The target is a thioesterase domain-containing protein from Oceanospirillaceae.

Target sequence: MNCNQLTDFLADVYPQFEGQVTEVTTDYALLRQPVDNSHLRPGGTVSGPTMMALADVALYVAILSRIGPEALTVTTDFTCHFLNKPAADAALVAKATLLKLGKRLVIGEVELYSEGQDSPVAHVVGTYSVPPRR

Starting minibinder: SELTARMRLSIIDDKEYVTFEFTDDNGTYEFIFDKDGSVAYASRRDELYTEALFFARELFFLFLPFFFFR

In silico complex, binder last:
Amino acid sequence: MNCNQLTDFLADVYPQFEGQVTEVTTDYALLRQPVDNSHLRPGGTVSGPTMMALADVALYVAILSRIGPEALTVTTDFTCHFLNKPAADAALVAKATLLKLGKRLVIGEVELYSEGQDSPVAHVVGTYSVPPRR
Amino acid sequence: SELTARMRLSIIDDKEYVTFEFTDDNGTYEFIFDKDGSVAYASRRDELYTEALFFARELFFLFLPFFFFR
Repeated sequence: MNCNQLTDFLADVYPQFEGQVTEVTTDYALLRQPVDNSHLRPGGTVSGPTMMALADVALYVAILSRIGPEALTVTTDFTCHFLNKPAADAALVAKATLLKLGKRLVIGEVELYSEGQDSPVAHVVGTYSVPPRR
Repeated sequence: SELTARMRLSIIDDKEYVTFEFTDDNGTYEFIFDKDGSVAYASRRDELYTEALFFARELFFLFLPFFFFR
């Protein structure tokens, strides 16, 4: 699936998604999400849950770009390491890369950035189950 | 501050649960949530419990095309 197809698919199955699919290639998927006050912790930084949720969508997009519209692809394990403080005044950017694309098992990783920064704010590894054909 | 957070889908007696685990400088917290977001299990209830629970519940509600759903 290309970027436009994935955008339309997400609008159907996950209409609460607040971000954009900005680029999809055979090597990665790139997503961007604006940050507002609803995404901030007390103290004014982007919350961990906000970062993890974007990373999860980014991996879903990367998977479906390769396997087609398998809406029942589910996250079975999801590990996030928080590396640097996210900026409250920048959008989040997620770059998802697949490490293993099996028939039933997909493993991928995400680098999360505050837009305009060179160092990632978080790194994610996720494991996804793809339903069998039948 | 949190250094690592992990979520896993668990199935017990044909019911889906979400295990949340986070690790910081003070140790590791584990929560198990049922499908409505109620706490089924918590490994610790110390002075950081309220902050840990807030993090876990916020994540539960944000992390959602892929838990309990098709």

All structures and outcomes here come from computed predictions, not from measurements of binding.

The first variant, F63M, is predicted to bind better than the starting design. In the binder's helix, F63 lies against target M52, D56 and F78. Methionine keeps the D56 and F78 contacts and gives up M52, while binder F66 gains a backbone hydrogen bond with target T75. A slimmer, more flexible side chain may let this end of the helix settle against the target. The edit is carried forward.

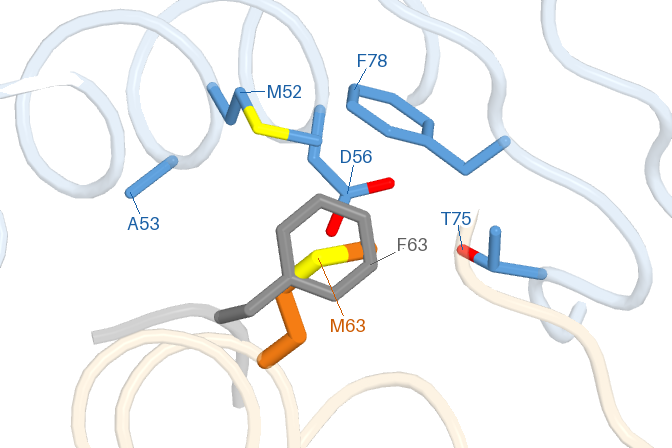
F63M near target M52, D56, T75 and F78, with the old side chain gray, the new one orange and target residues blue. Dashes in these pictures mark polar contacts in a single prediction; some don't hold up in repeat predictions, and the text doesn't count them.

A5E/F55Y ranks far worse than the best design so far. A5, in the binder's first strand, sits against target M52 and F82 and pairs its backbone with C80, while helix residue F55 covers target G48, P49, M52 and F82. The variant cannot be placed reliably, so its contacts are unknown. A charge or an added hydroxyl could be costly in this largely nonpolar patch, but the effects cannot be separated.

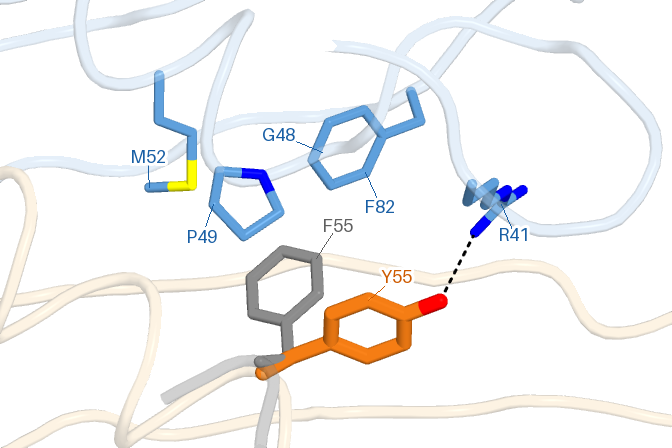
F55Y beside target G48, P49, M52 and F82.

With F55L/P65K, the modelled interaction gets weaker. Leucine reaches only target P49, leaving the rest of the surface that the phenyl ring covers. Farther along the binder's helix, P65 rests on target Y14, whereas lysine merely grazes Q16. Both edits give up nonpolar packing, and either could explain the decline.

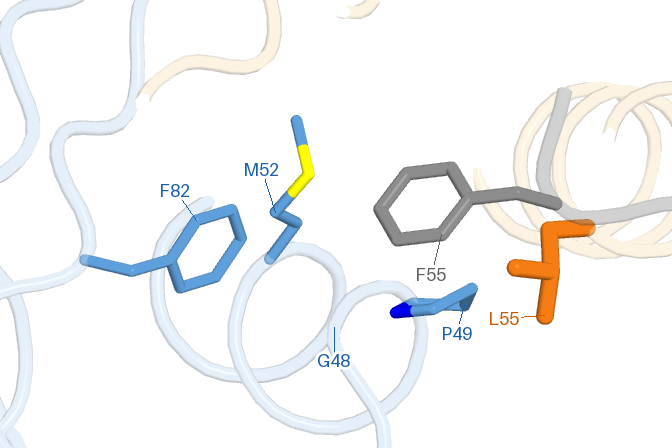
F55L with target G48, P49, M52 and F82.

R6Y/L59M is predicted to impair binding. On the binder's strand, tyrosine lies against target D77 and T79 but cannot replace the salt bridge from R6 to D77. In the helix, M59 keeps leucine's contacts with target P49 and M52, yet neighbouring binder F55 loses target M52 and F82. The cost may come from the missing charge pair, the disturbed packing or both.

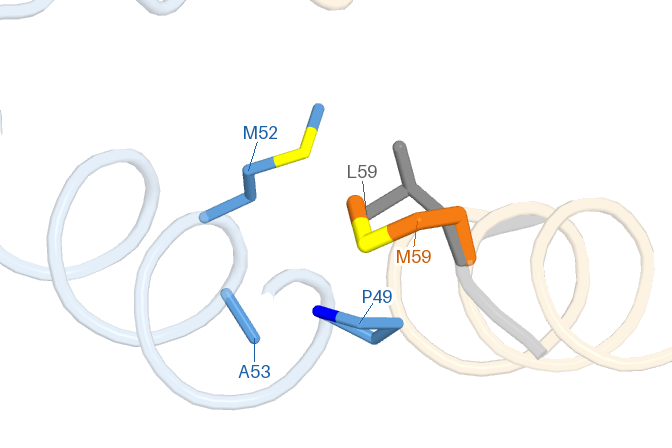
L59M next to target P49, M52 and A53.

E2H/E58D ranks about level with the best design so far. Near the binder's N-terminus, E2 leans on target F82, which histidine only brushes. In the helix, aspartate still meets target P49 despite being a carbon shorter than glutamate. Neither glutamate seems essential, and the variant is not kept.

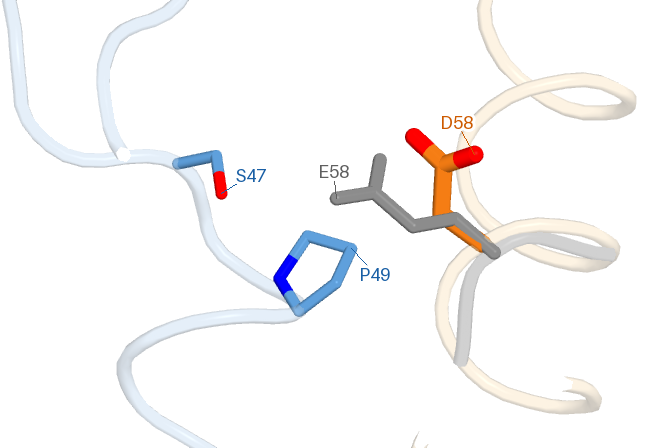
E58D near target S47 and P49.

E2H/M7I/L9T is a better predicted binder. On the binder's strand, I7 retains the backbone hydrogen bond with target F78 and adds packing against M52 and F78. T9 keeps the backbone pairing with target T76, trading leucine's packing there for a hydrogen bond to the T75 backbone. Binder M63 gains target M52 and A53, while binder R8 and F67 ease away from target D77 and T75, respectively.

H2 again only brushes target F82, which points toward the strand edits without isolating either. Isoleucine and threonine branch at the beta carbon and favor an extended backbone, so they may steady the pairing with the target's strand. All three edits are carried forward.

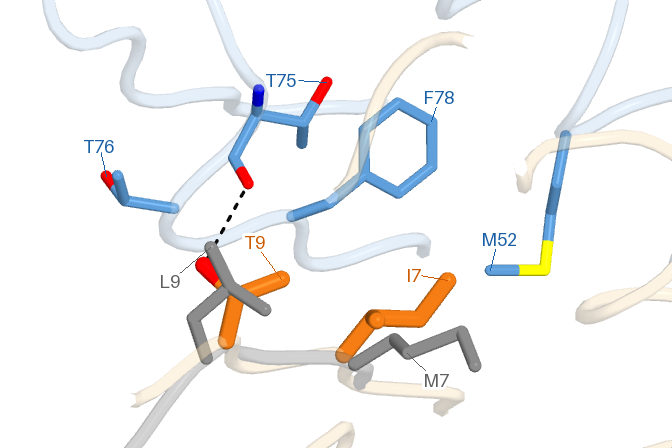
M7I and L9T alongside target M52, T75, T76 and F78.

F66Q/F68W is predicted to bind far worse than this new best design. Binder F66 nestles among target Y14, D56, V57 and Y60, with a backbone hydrogen bond to T75. Glutamine loses these contacts and only skims target V13, T73 and V74. Binder loop position 68 hardly reaches target V74 with either ring, making the loss of F66's aromatic packing the likelier cause.

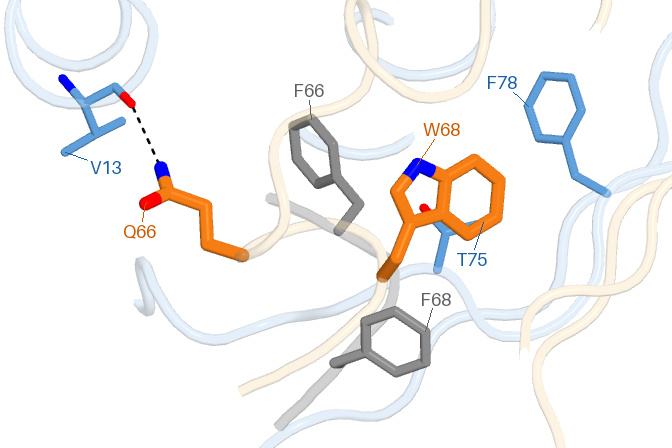
F66Q and F68W with target V13, T75 and F78, the old binder laid onto the new pose.

For R8Y/T9Y/F55L, the modelled interaction gets much weaker. The new strand tyrosines lie against target D77 and T76, respectively, but threonine's hydrogen bond to the T75 backbone disappears. L55 once more meets only target P49. Both variants containing F55L fare poorly, suggesting that this patch prefers a broad ring, although neither tests the edit alone.

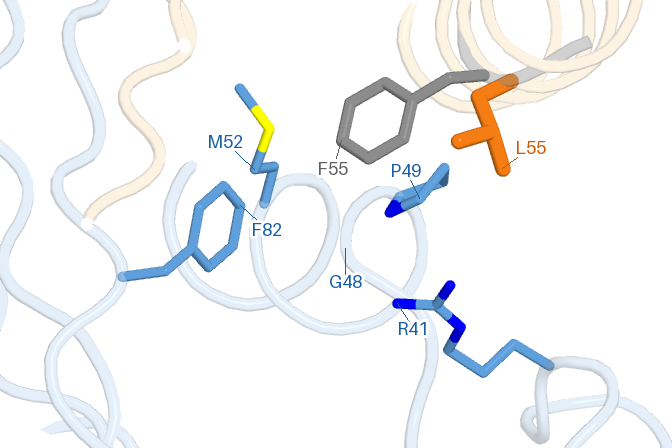
F55L amid target R41, G48, P49, M52 and F82.

I7V/E58D leaves predicted binding about unchanged. Valine preserves the backbone bond with target F78 but loses isoleucine's packing on M52 and F78, and D58 still touches target P49. Binder T9 also loses its bond to target T75, and binder M63 its contacts with target M52 and A53. Those contacts therefore look dispensable, and the beta branching that valine shares with isoleucine may matter more. The design keeps I7 and E58.

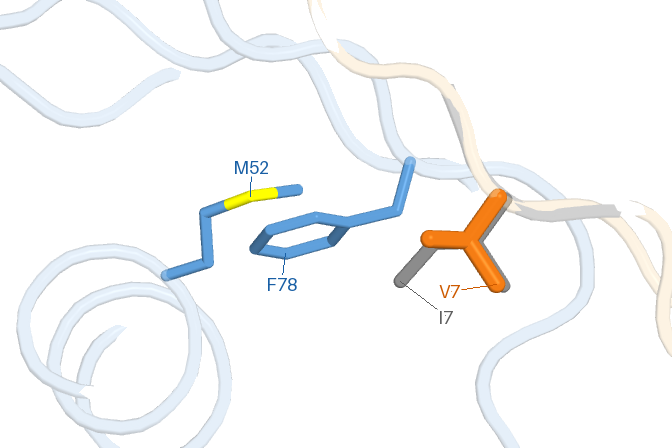
I7V beside target M52 and F78.

I7E/E51A is a far poorer predicted binder. E7 maintains the backbone pairing with target F78, but brings a carboxylate to a spot where isoleucine meets nonpolar M52 and F78. In the binder's helix, alanine removes the salt bridge from E51 to target R41 and makes no lasting contact. Since valine sheds the same packing with little effect, the misplaced charge or the broken salt bridge is a more plausible cause.

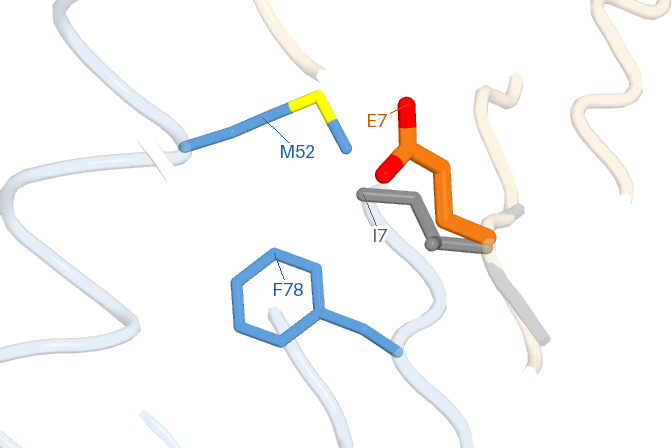
I7E beside target M52 and F78.

R6I/T9Q/P65L ranks far worse. Isoleucine touches target T79 but forfeits the salt bridge to D77. Glutamine keeps the backbone pairing with target T76 without threonine's bond to T75, and leucine exchanges proline's seat on target Y14 for a faint contact with Q16. With losses along both the binder's strand and its helix, no single edit can be blamed.

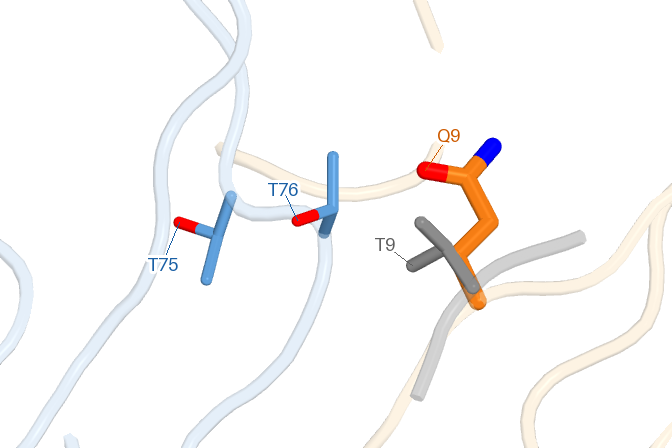
T9Q next to target T75 and T76.

E58D/L62I/P65Y is predicted to impair binding greatly. D58 still meets target P49, and I62 retains P49 and A53, but the backbone hydrogen bond from L62 to target Y14 is gone. Y65 lies against target V13 and Y14 and bonds to the V13 backbone, so added contacts need not mean a better design. Because E58D is tolerated in other variants, suspicion falls on putting a beta-branched residue in the helix or replacing a proline that may shape its end.

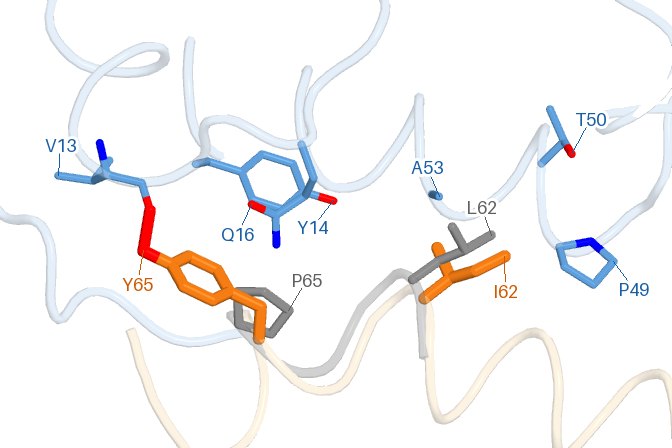
L62I and P65Y with target V13, Y14, P49 and A53.

With F61R/F68G, the modelled interaction gets stronger. Binder helix position 61 only grazes target Q16 before and after, as does loop position 68 with target V74. Binder T9 loses its bond to target T75, and binder M63 leaves target M52 and A53, so the contacts do not explain the gain. Removing little-used hydrophobic rings or loosening the tail might help. Both edits join the best design so far.

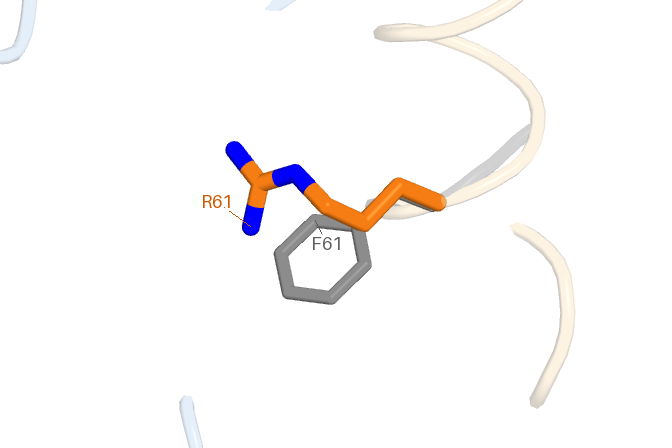
F61R on the binder, with no target residue near enough to draw.

I11V/E51Y/R70N is predicted to bind worse. Binder strand position 11 and tail position 70 have no persistent target contact in either form. The clearest change is at 51, where neutral tyrosine scarcely reaches target R41 and the salt bridge is lost. Binder I7 also slips off target M52. Like the variant with E51A, this suggests value in a negative charge facing R41.

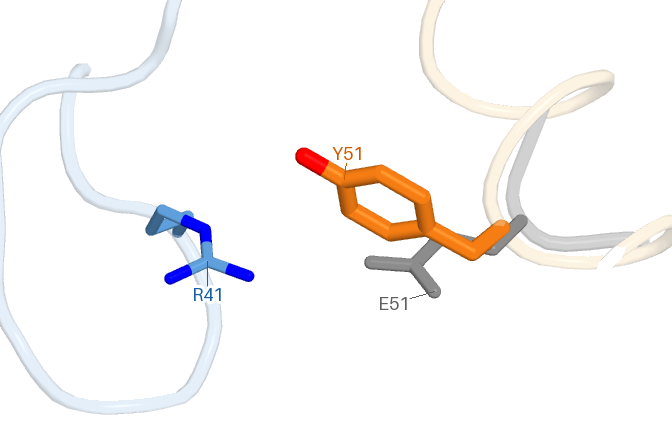
E51Y near target R41.

The single edit F69L ranks worse. Neither phenylalanine nor leucine holds a steady target contact from this position in the binder's tail, and binder F67 even gains packing on target T75. The contacts offer no explanation for the decline.

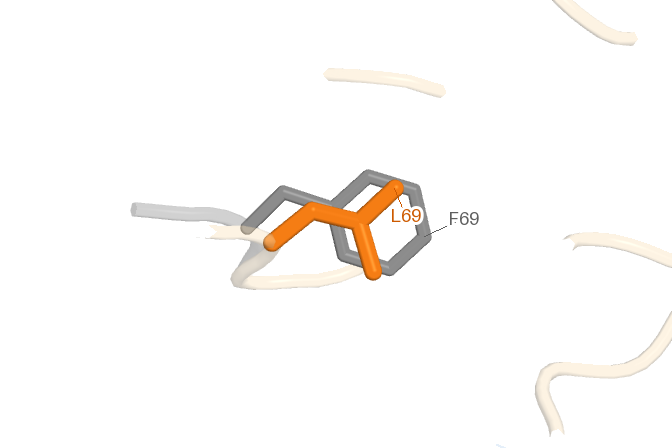
F69L on the binder, with no target residue close enough to show.

V18A/S38N/A40V makes little difference to predicted binding. The edits lie in the binder's second strand, a loop and its fourth strand, and none engages the target steadily before or after. Binder I7 loses its packing on target M52 and F78, another sign that this packing is not decisive. The variant is not carried forward.

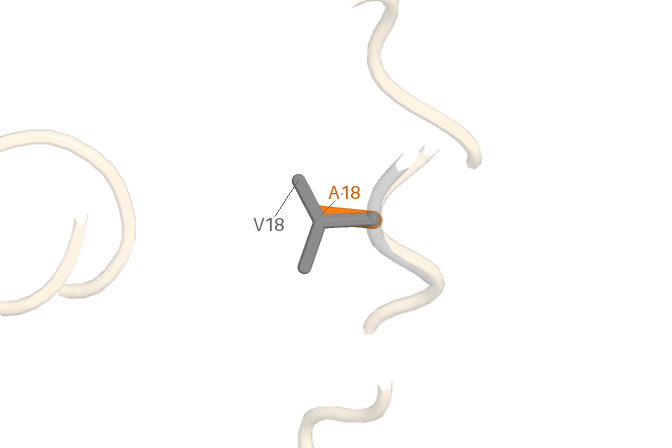
V18A on the binder, with no target residue within drawing range.

I7F/F66L/F67Y is a much poorer predicted binder. F7 keeps the backbone bond with target F78 and lies against T75 and F78 in place of M52 and F78. Y67 gains packing on target V74 and T75 and a hydrogen bond to T75. L66, however, retains only target Y14 and Y60, losing D56, V57 and the backbone bond with T75. Hydrophobicity alone may be insufficient at 66, though the other edits could share the cost.

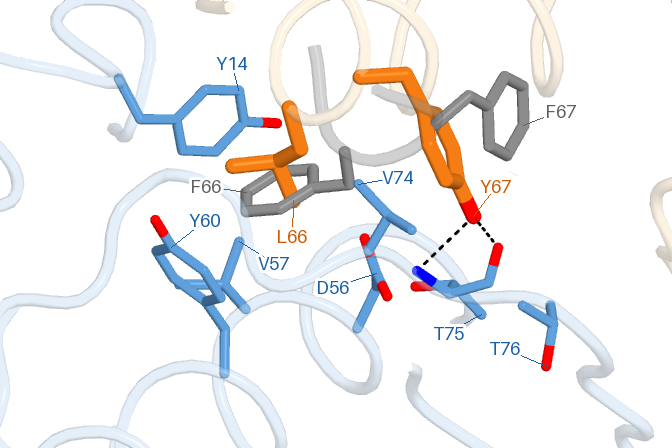
F66L and F67Y among target Y14, D56, V57, Y60, V74 and T75.

E51Y/F67L weakens the modelled interaction. Binder position 67 stays at the fringe of target V74 and T75, while Y51 again gives up the salt bridge with target R41. New hydrogen bonds link binder G68 to target T75 and binder R70 to target S129, and binder I7 loses its packing. Every variant that removes E51 ranks worse, which supports a role for the charge pair even though each carries other edits.

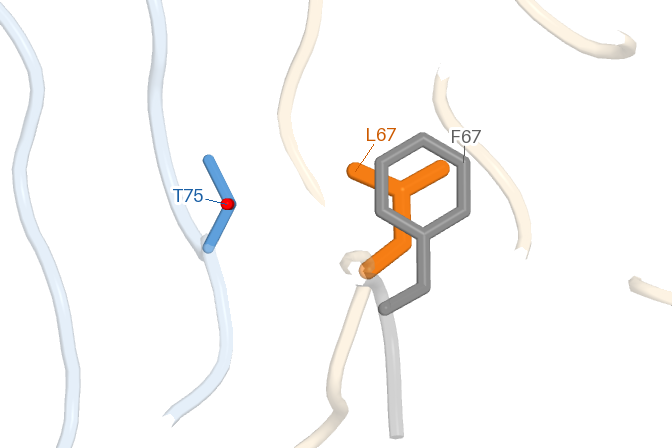
F67L next to target T75.

L59F on its own is predicted to bind far worse. Leucine fits against target P49 and M52 from the binder's helix, whereas phenylalanine makes only glancing contact with P49. Binder M63 and F67 gain contacts, but binder I7 loses its packing on target F78 and binder P65 leaves target Y14. The ring is probably too bulky for this space and shifts the surrounding interface.

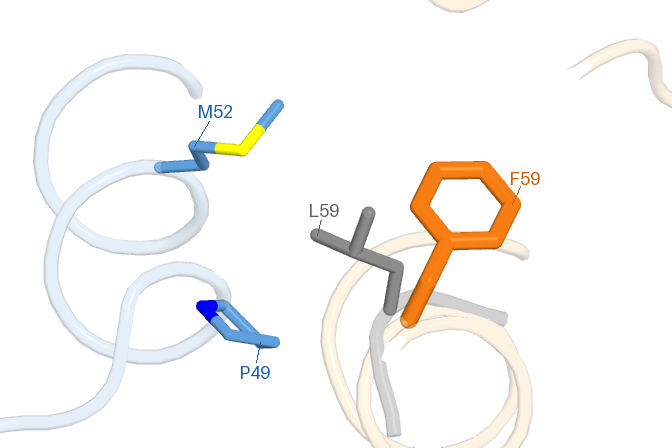
L59F beside target P49 and M52.

The best design overall is the one reached with F61R/F68G, which carries E2H/M7I/L9T/F61R/F63M/F68G. It ranks far better than the starting design, and its interface is predicted with confidence.

Final sequence: SHLTARIRTSIIDDKEYVTFEFTDDNGTYEFIFDKDGSVAYASRRDELYTEALFFARELFRLMLPFFGFR

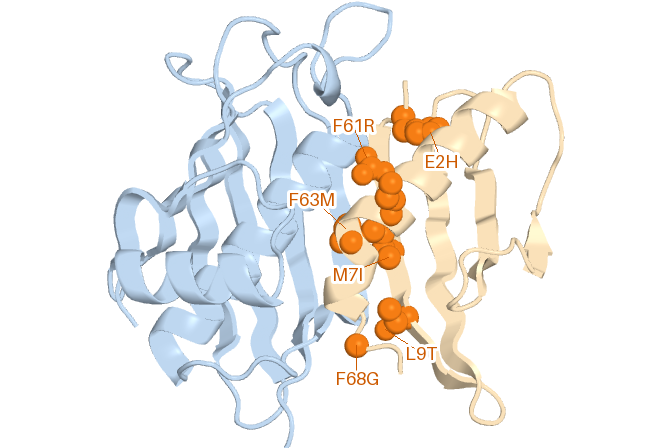
The final complex, with the target pale blue, the binder pale orange and side chains that differ from the start as orange spheres.

The predictions favor a binder that pairs a strand with the target's strand and lays a helix over the adjoining surface. Backbone hydrogen bonds join binder positions 3, 5, 7 and 9 to target F82, C80, F78 and T76. The favored strand has a small alanine at 5, isoleucine or valine at 7 and threonine at 9. Charge pairs also appear worth keeping, with binder R6 facing target D77 and binder E51 facing target R41.

On the helix, the predictions favor phenylalanine at 55 over target G48, P49, M52 and F82, leucines at 59 and 62 around target P49, and flexible methionine at 63 against target D56 and F78. They also favor proline at 65 on target Y14 and phenylalanine at 66 among target Y14, D56, V57 and Y60. Position 58 accepts either acidic residue, and arginine at 61 with glycine at 68 is preferred to phenylalanine at both.

The clearest things to avoid are phenylalanine at 59 and, for reasons the contacts do not reveal, leucine at 69. Variants with several edits also argue against acidic residues at 5 or 7, smaller side chains at 55 or 66, replacing P65 and breaking either salt bridge. In these predictions, extra contacts at the rim do not make up for disturbing the core of the interface.